The target is an EF-hand domain-containing protein from Trametes.

Target sequence: MSFYLKHRNFKVMASIFKISTGDRHSIRWEDFVHTMSALGFRYSTNKGSQRTFKPRRSELKPNFRCHEERQLDAYRQDVIAPKLTAHFGWTASSFKLKQ

Starting minibinder sequence: MKKLLKFLKSKEFAKELRKVVWKLLEEAAKEAGDDPEAALKAMAEIIIRVVKAFPIEVRAKFVNILDDVYMKFKKEFMKKQKKKKKKKQ

Predicted starting complex, target first:
């Protein structure tokens, strides 16, 4: 299954999954949240720095919990990518730029 | 494979895993010296390597555990860096 994302959201996932060599950049938390919303997740706060992304329409998809940081640097993204893959099966090929 | 998966899901294994990973993160940060960027890189590489060592059936559970250990260690690491700066002043 592929997601077709507008440029703003595609850049976020392209950085996380290293879709091409020049795509890596620091990600603001707000842009990560915006991208997850475009992917069909509701966002809520939890205790401390934990945040929850819950699928809006699919009760078969698990919730995704992630610690909030103001900026997600490259090394944080390297840990987030396998977390997303383990929960949702997402890879670099899951995301395409919307026409 | 069922006996291995049952052991990997146990509370006893999870407790030991956290201790071992914490130790590995300490060693990585020590090897990085006073370069926090190098420490963060080395710590992330350890997490990724450990995640990949688990069977796919239990990966989601362990990636959450490892991410929690990583974030807790990173928070304490950054606190120690601040204290070092204060003592030098």
């Amino acid at each position: 299954m592929s997601f077709y994302l507008k440029h703003r959201n595609f850049k976020v996932m392209a950085s996380i999954f290293k879709i091409s060599t020049g795509d890596r950049h620091s990600i603001r938390w707000e842009d990560f949240v915006h991208t997850m919303s475009a992917l069909g997740f509701r966002y809520s706060t939890n205790k401390g720095s934990q945040r929850t992304f819950k699928p809006r329409r699919s009760e078969l998809k698990p919730n995704f919990r992630c610690h909030e940081e103001r900026q997600l640097d490259a090394y944080r993204q390297d840990v987030i990518a396998p977390k997303l893959t383990a929960h949702f099966g997402w890879t670099a090929s899951s995301f395409k730029l919307k026409q | 494979m069922k006996k291995l998966l049952k052991f990997l899901k146990s509370k006893e294994f999870a407790k030991e895993l956290r201790k071992v990973v914490w130790k590995l993160l300490e060693e990585a940060a020590k090897e990085a010296g006073d370069d926090p960027e190098a420490a963060l890189k080395a710590m992330a590489e350890i997490i990724i390597r450990v995640v990949k060592a688990f069977p796919i059936e239990v990966r989601a559970k362990f990636v959450n555990i490892l991410d929690d250990v990583y974030m807790k260690f990173k928070k304490e690491f950054m606190k120690k860096q601040k204290k070092k700066k204060k003592k030098k002043q």

Every structure and binding outcome here is a prediction from a modelled interface, not a measurement.

Trial 1 makes three binder mutations: Glu37Asp, Asp68Gln and Met71His. Glu37, on helix 3, lies against target Tyr75. On helix 4, Asp68 hydrogen-bonds to target Gln50 and His67, and Met71 rests on target His67, Glu69 and Arg76. The variant is predicted to perform far worse than the starting design, which remains the reference, meaning the best design so far and the base for the next trial. No reliable bound arrangement emerges. Losing methionine's flexible packing may matter, but the three effects cannot be separated.

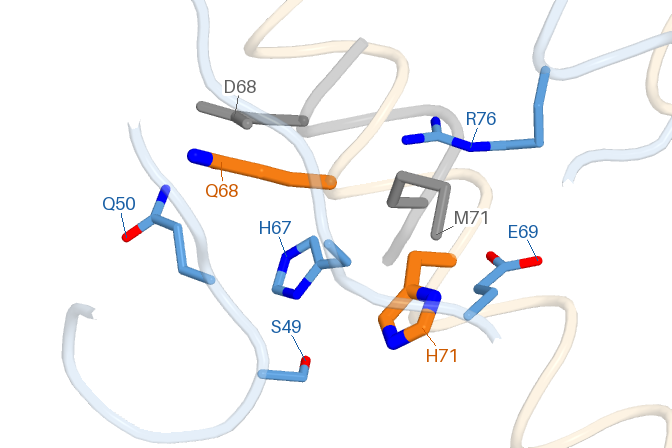
Met71His and Asp68Gln near target Gln50, His67, Glu69 and Arg76, with old side chains gray, new ones orange and target residues blue. These views use one predicted model apiece and draw its polar contacts as dashes; the text counts only contacts that most of the models share.

Trial 2 makes Ile47Val on helix 3, where isoleucine touches target Val79. With this mutation, predicted affinity stays about where it was, and the reference is kept. Valine makes the same contact, so the extra carbon of isoleucine seems dispensable.

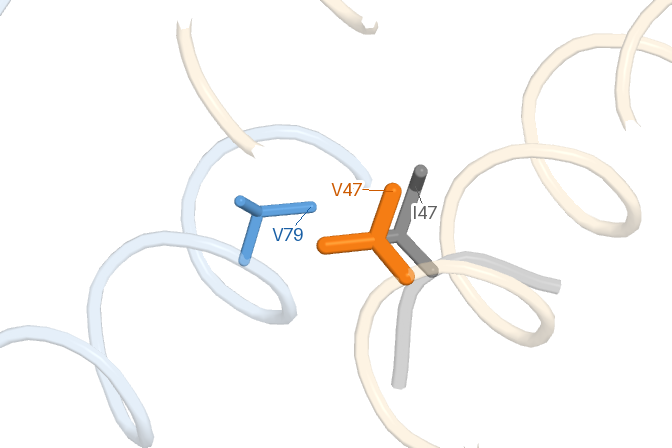
Ile47Val beside target Val79.

Trial 3 combines Leu40Lys on helix 3 with Val63Ile and Tyr70Asp on helix 4. Leu40 grazes target Tyr75, Val63 sits against target Lys83, and Tyr70 just reaches target Arg76. The set is predicted to weaken binding greatly, and the binder cannot be placed with confidence. Putting charges in place of two large, mostly nonpolar side chains may disturb packing, though no mutation is isolated.

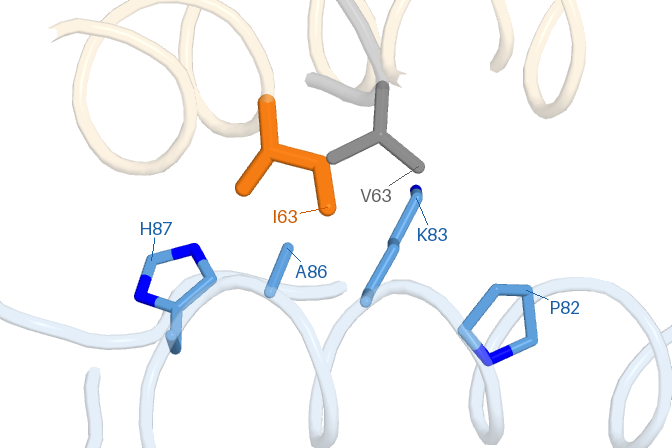
Val63Ile with target Pro82, Lys83, Ala86 and His87.

Trial 4 makes Lys41Ile, Ile48Met and Lys74Met. On helix 3, Lys41 contacts target Tyr75 and Ile48 contacts target Asp78; on helix 4, Lys74 forms a salt bridge with target Glu69. These mutations are expected to weaken the complex severely. There is no dependable structure to inspect, but methionine cannot keep the salt bridge, which is one possible cause.

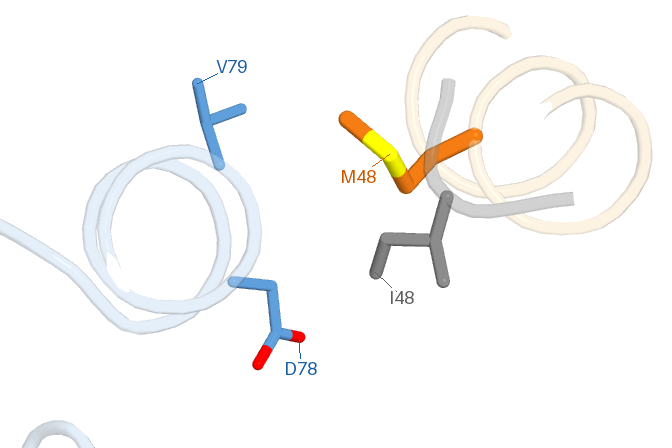
Ile48Met beside target Asp78 and Val79.

Trial 5 makes Lys74Arg alone, changing the residue that pairs with target Glu69. For this variant, the predicted strength of binding grows, and it becomes the reference. Arg74 forms salt bridges with both Glu69 and Asp73 in a target loop, while binder Ala44 eases away from target Tyr75. Arginine's broad guanidinium group probably spans two carboxylates more readily than lysine's single amine can.

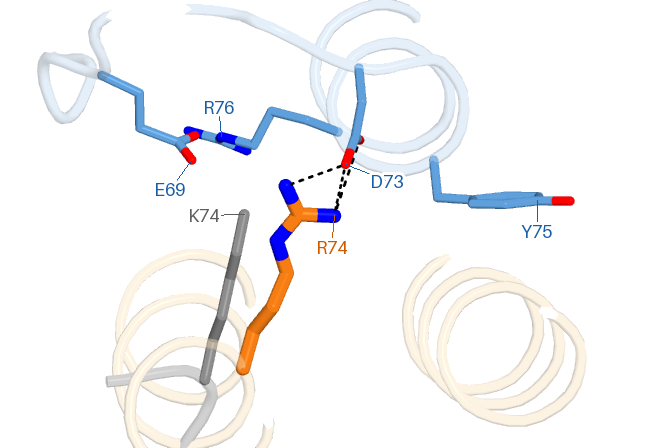
Lys74Arg with target Glu69, Asp73, Tyr75 and Arg76.

Trial 6 alters helix 3 with Leu40Ala, Lys41Leu and Ala44Val. In the reference, Leu40 and Lys41 lie against target Tyr75, and Ala44 only brushes target Tyr75 and Val79. With these in place, the binder is predicted to bind far worse. Ala40 still meets target Tyr75, Leu41 has no lasting contact, and Val44 presses on target Asp78 and Val79. Binder Ile47 gains target Pro82, but binder Ile48 loses target Asp78, and binder Asp67 and Tyr70 lose target Val79. The redistributed bulk seems to shift how both helices sit.

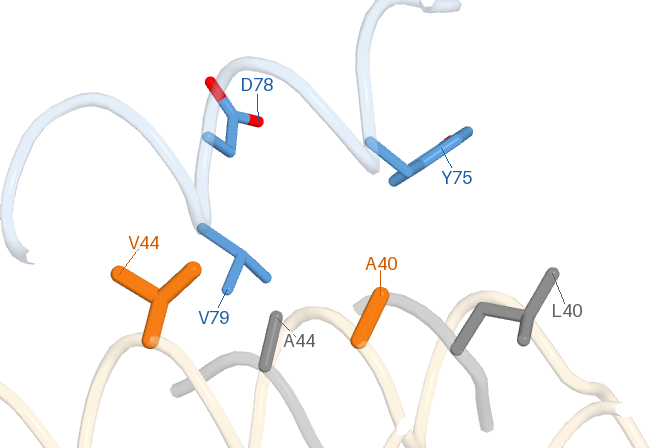
Ala44Val and Leu40Ala near target Tyr75, Asp78 and Val79, with the earlier binder overlaid on the variant's pose.

Trial 7 makes Ile47Leu at the contact with target Val79. In the prediction, this binder falls far short of the reference. Leucine still touches the same residue, so the contacts do not explain the loss. Since valine is tolerated, the position may need the branching at the beta carbon that valine and isoleucine share.

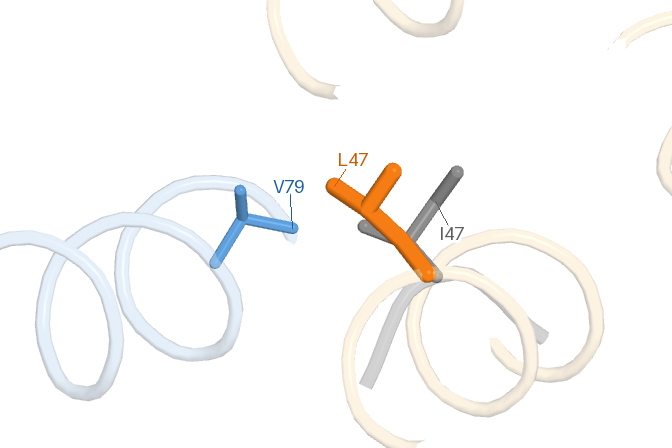
Ile47Leu beside target Val79.

Trial 8 combines Ala44Tyr, Asp68Ser and Met71Thr. Ala44 skims target Tyr75 and Val79. Asp68 hydrogen-bonds to target Gln50 and His67 and, in this reference, pairs with target Arg65, while Met71 lies across target His67, Glu69 and Arg76. With these mutations, computed affinity falls sharply, and no trustworthy complex results. Tyrosine may crowd a small space, and serine and threonine may be too short for the old contacts.

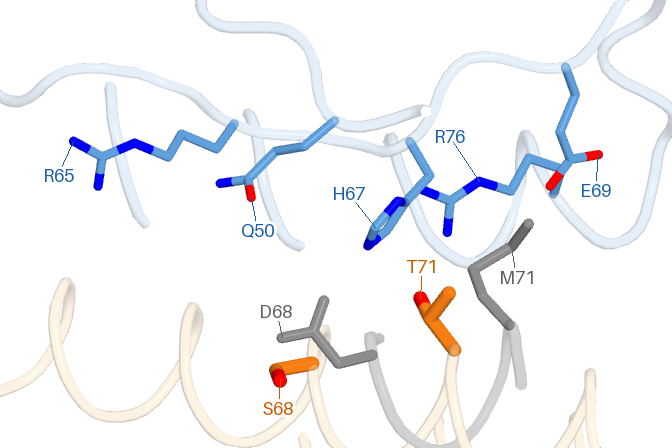
Met71Thr and Asp68Ser with target Gln50, Arg65, His67, Glu69 and Arg76.

Trial 9 makes Ile47Pro, Asp68Glu and Arg74Asn. Ile47 touches target Val79, Asp68 engages target Gln50, Arg65 and His67, and Arg74 bridges target Glu69 and Asp73. The combination is predicted to weaken binding greatly, leaving the binder's placement uncertain. Proline tends to break helices and asparagine cannot form salt bridges, so either could contribute.

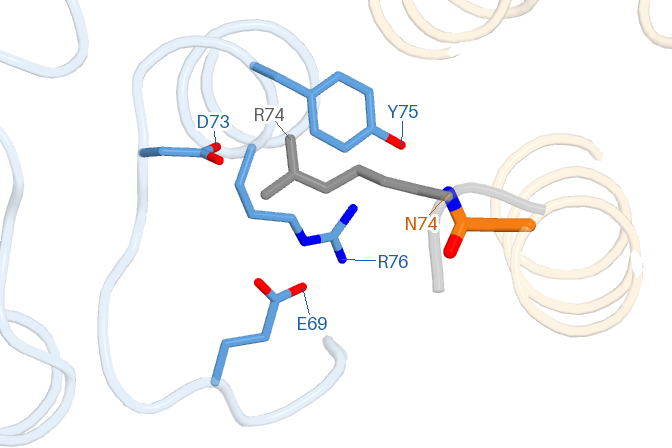
Arg74Asn with target Glu69, Asp73, Tyr75 and Arg76.

Trial 10 makes Glu37Tyr, Ala44Leu and Asn64Gln. Glu37 rests on target Tyr75 and hydrogen-bonds to it. Ala44 lightly touches target Tyr75 and Val79, as Asn64, on helix 4, does target Arg65, Lys83 and His87. The complex is expected to be much weaker, and its geometry is unresolved. Each variant that enlarges binder residue 44 fares badly, which suggests limited room, but each also carries other mutations.

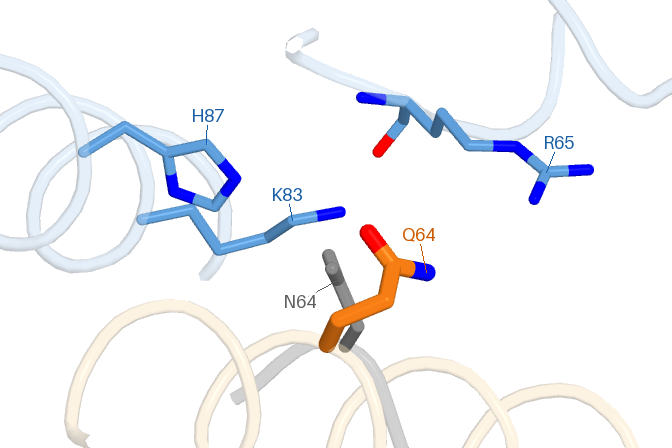
Asn64Gln with target Arg65, Lys83 and His87.

Trial 11 makes Arg74Tyr, replacing the partner of target Glu69 and Asp73. For this variant, modelled binding strength shrinks drastically, and no convincing bound arrangement appears. Here the loss belongs to one position. Tyrosine is large and can donate a hydrogen bond, but it lacks the positive charge that this acidic loop appears to need.

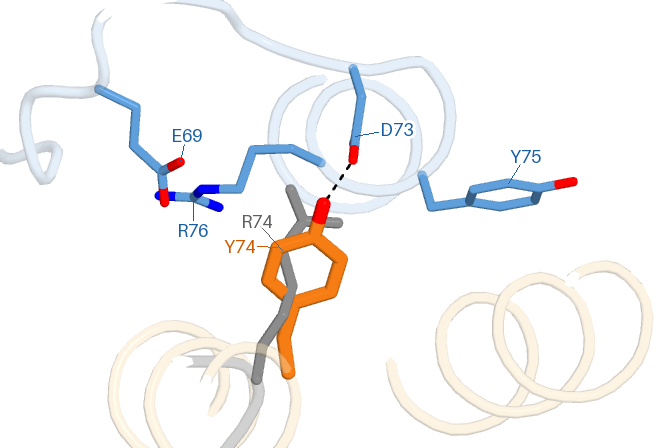
Arg74Tyr with target Glu69, Asp73, Tyr75 and Arg76.

Trial 12 combines Ala14Glu, Lys30Glu and Asn64Asp. Ala14 and Lys30, on helix 2, have no regular contact with the target, while Asn64 grazes target Arg65, Lys83 and His87. With these in place, the binder is predicted to bind better, and all three pass into the new reference. Asp64 forms a salt bridge with target Lys83 and both hydrogen-bonds to and leans on target His87. Binder Ala44 also settles back against target Tyr75. A carboxylate facing this basic patch is the likeliest explanation, although Glu14 and Glu30, still outside the interface, could help through overall charge.

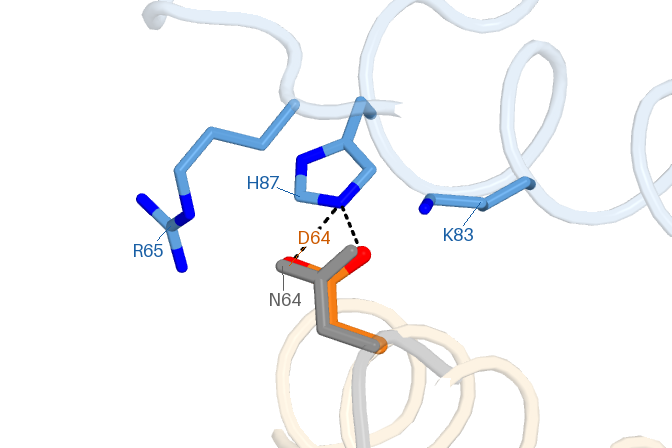
Asn64Asp with target Arg65, Lys83 and His87.

Trial 13 makes Glu26Gln on binder helix 2, with Glu76Lys and Phe77Tyr on helix 4. None of the old residues touches the target consistently. The variant is predicted to perform much like the reference and is not adopted. The new side chains also stay off the interface, which probably explains the tolerance.

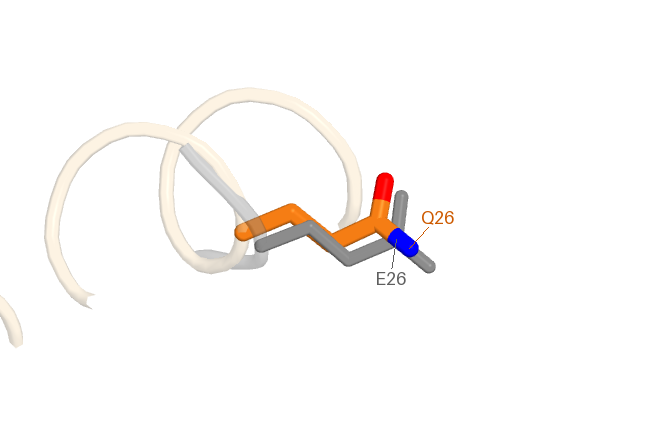
Glu26Gln, with no target residue near enough to draw.

Trial 14 makes Pro36Glu on helix 3, where proline has no stable target contact. With this mutation, expected affinity holds roughly level, and the reference stands. Glutamate finds no partner either, and any benefit to the helix from removing proline is not apparent.

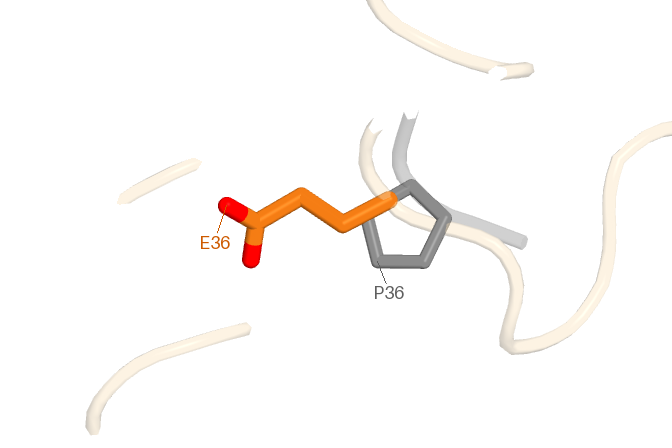
Pro36Glu, with no target residue near enough to draw.

Trial 15 changes helix 4 with Arg59Tyr, Asp64Glu and Met71Gln. Arg59 just reaches target Ala86, Asp64 holds target Lys83 and His87, and Met71 covers target His67, Glu69 and Arg76. The set is predicted to weaken binding greatly and gives no reliable complex. The longer glutamate may misplace its charge, or polar glutamine may pack less well than methionine; this trial cannot distinguish the causes.

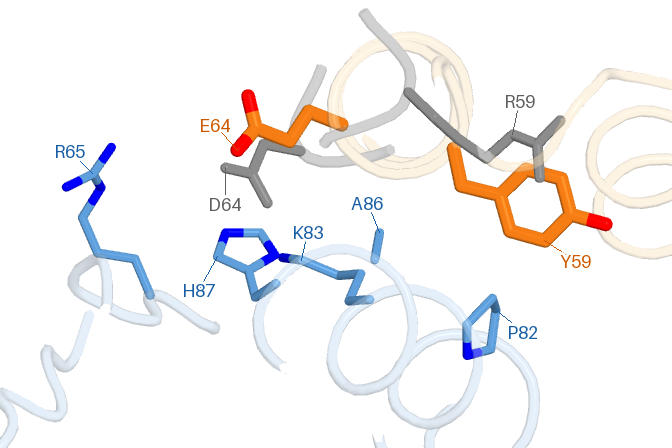
Asp64Glu and Arg59Tyr with target Arg65, Pro82, Lys83, Ala86 and His87.

Trial 16 makes Arg74Met at the salt bridges to target Glu69 and Asp73. The mutation is expected to weaken the complex severely, and the binder has no well-defined placement. Methionine is long and flexible but neutral. Taken with the lysine and tyrosine results, this suggests that positive charge is the requirement and that arginine presents it best.

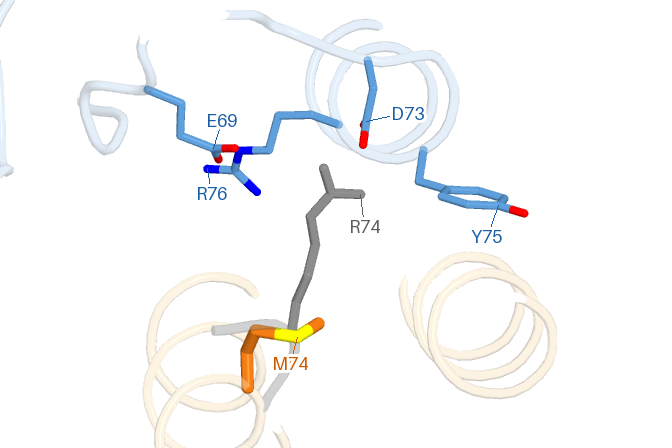
Arg74Met with target Glu69, Asp73, Tyr75 and Arg76.

Trial 17 makes Asp64Leu, where aspartate engages target Lys83 and His87. For this variant, predicted binding strength drops steeply, and new contacts cannot be assigned with confidence. Leucine has a similar branched outline but offers neither a salt bridge nor a side-chain hydrogen bond, so the site probably depends on polar chemistry.

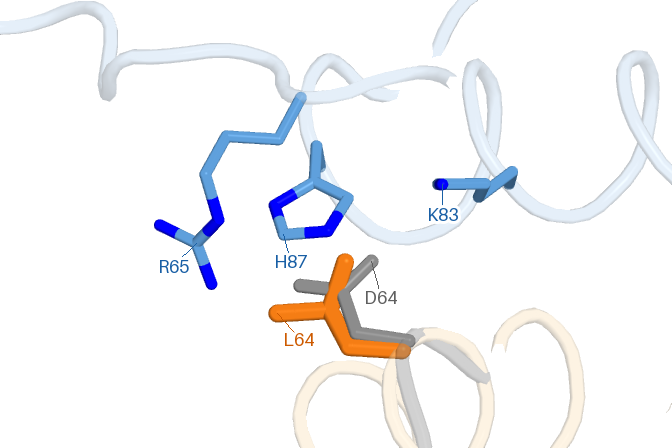
Asp64Leu near target Arg65, Lys83 and His87, with the variant overlaid on the earlier design's pose.

Trial 18 makes Asp68Glu alone; in the current reference, Asp68 hydrogen-bonds to target His67. With glutamate in place, the binder is predicted to bind about equally well, and the reference is retained. Glu68 has no persistent target contact, so that hydrogen bond seems to add little. This also points toward Ile47Pro or Arg74Asn as the trouble in trial 9, although the reference has since changed.

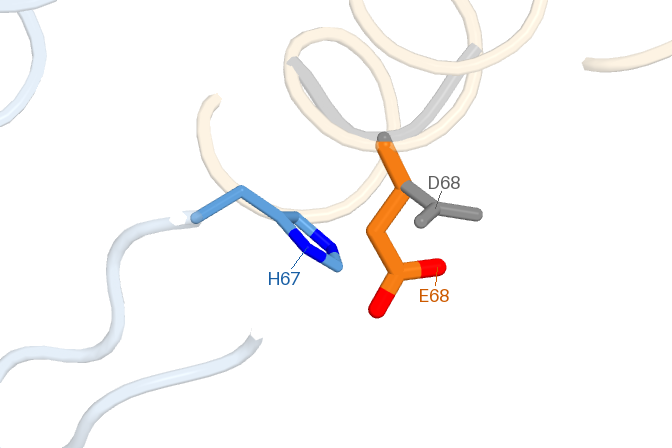
Asp68Glu beside target His67.

The best design overall is that of trial 12, carrying Ala14Glu, Lys30Glu, Asn64Asp and Lys74Arg. It is predicted to bind far better than the starting design, and its interface is modelled with confidence.

Final sequence: MKKLLKFLKSKEFEKELRKVVWKLLEEAAEEAGDDPEAALKAMAEIIIRVVKAFPIEVRAKFVDILDDVYMKFRKEFMKKQKKKKKKKQ

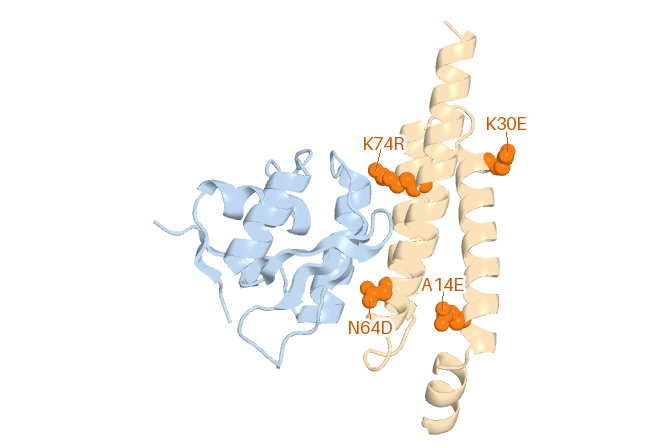
The final complex, with the target pale blue, the binder pale orange and side chains that differ from the start as orange spheres.

The predictions favor a binder whose helix 4 matches the target's charges. Position 74 wants a positive side chain, preferably arginine, for target Glu69 and Asp73. Position 64 does best with aspartate, facing target Lys83 and His87. Between them, binder Asp67 forms salt bridges with target Arg76 and Lys83, and binder Met71 lies across target His67, Glu69 and Arg76. Both seem worth keeping, though the first is never mutated and the second never alone.

On helix 3, the predictions favor isoleucine or valine at position 47, against target Val79. Binder Glu37, Leu40, Lys41 and Ala44 gather around target Tyr75, and position 44 probably needs to stay small. There is latitude for glutamate at position 68, and for the substitutions tried at positions 26, 36, 76 and 77, off the interface. The clearest things to avoid are a neutral residue at binder position 74, a hydrophobic one such as leucine at 64, and leucine at 47, however conservative that exchange looks.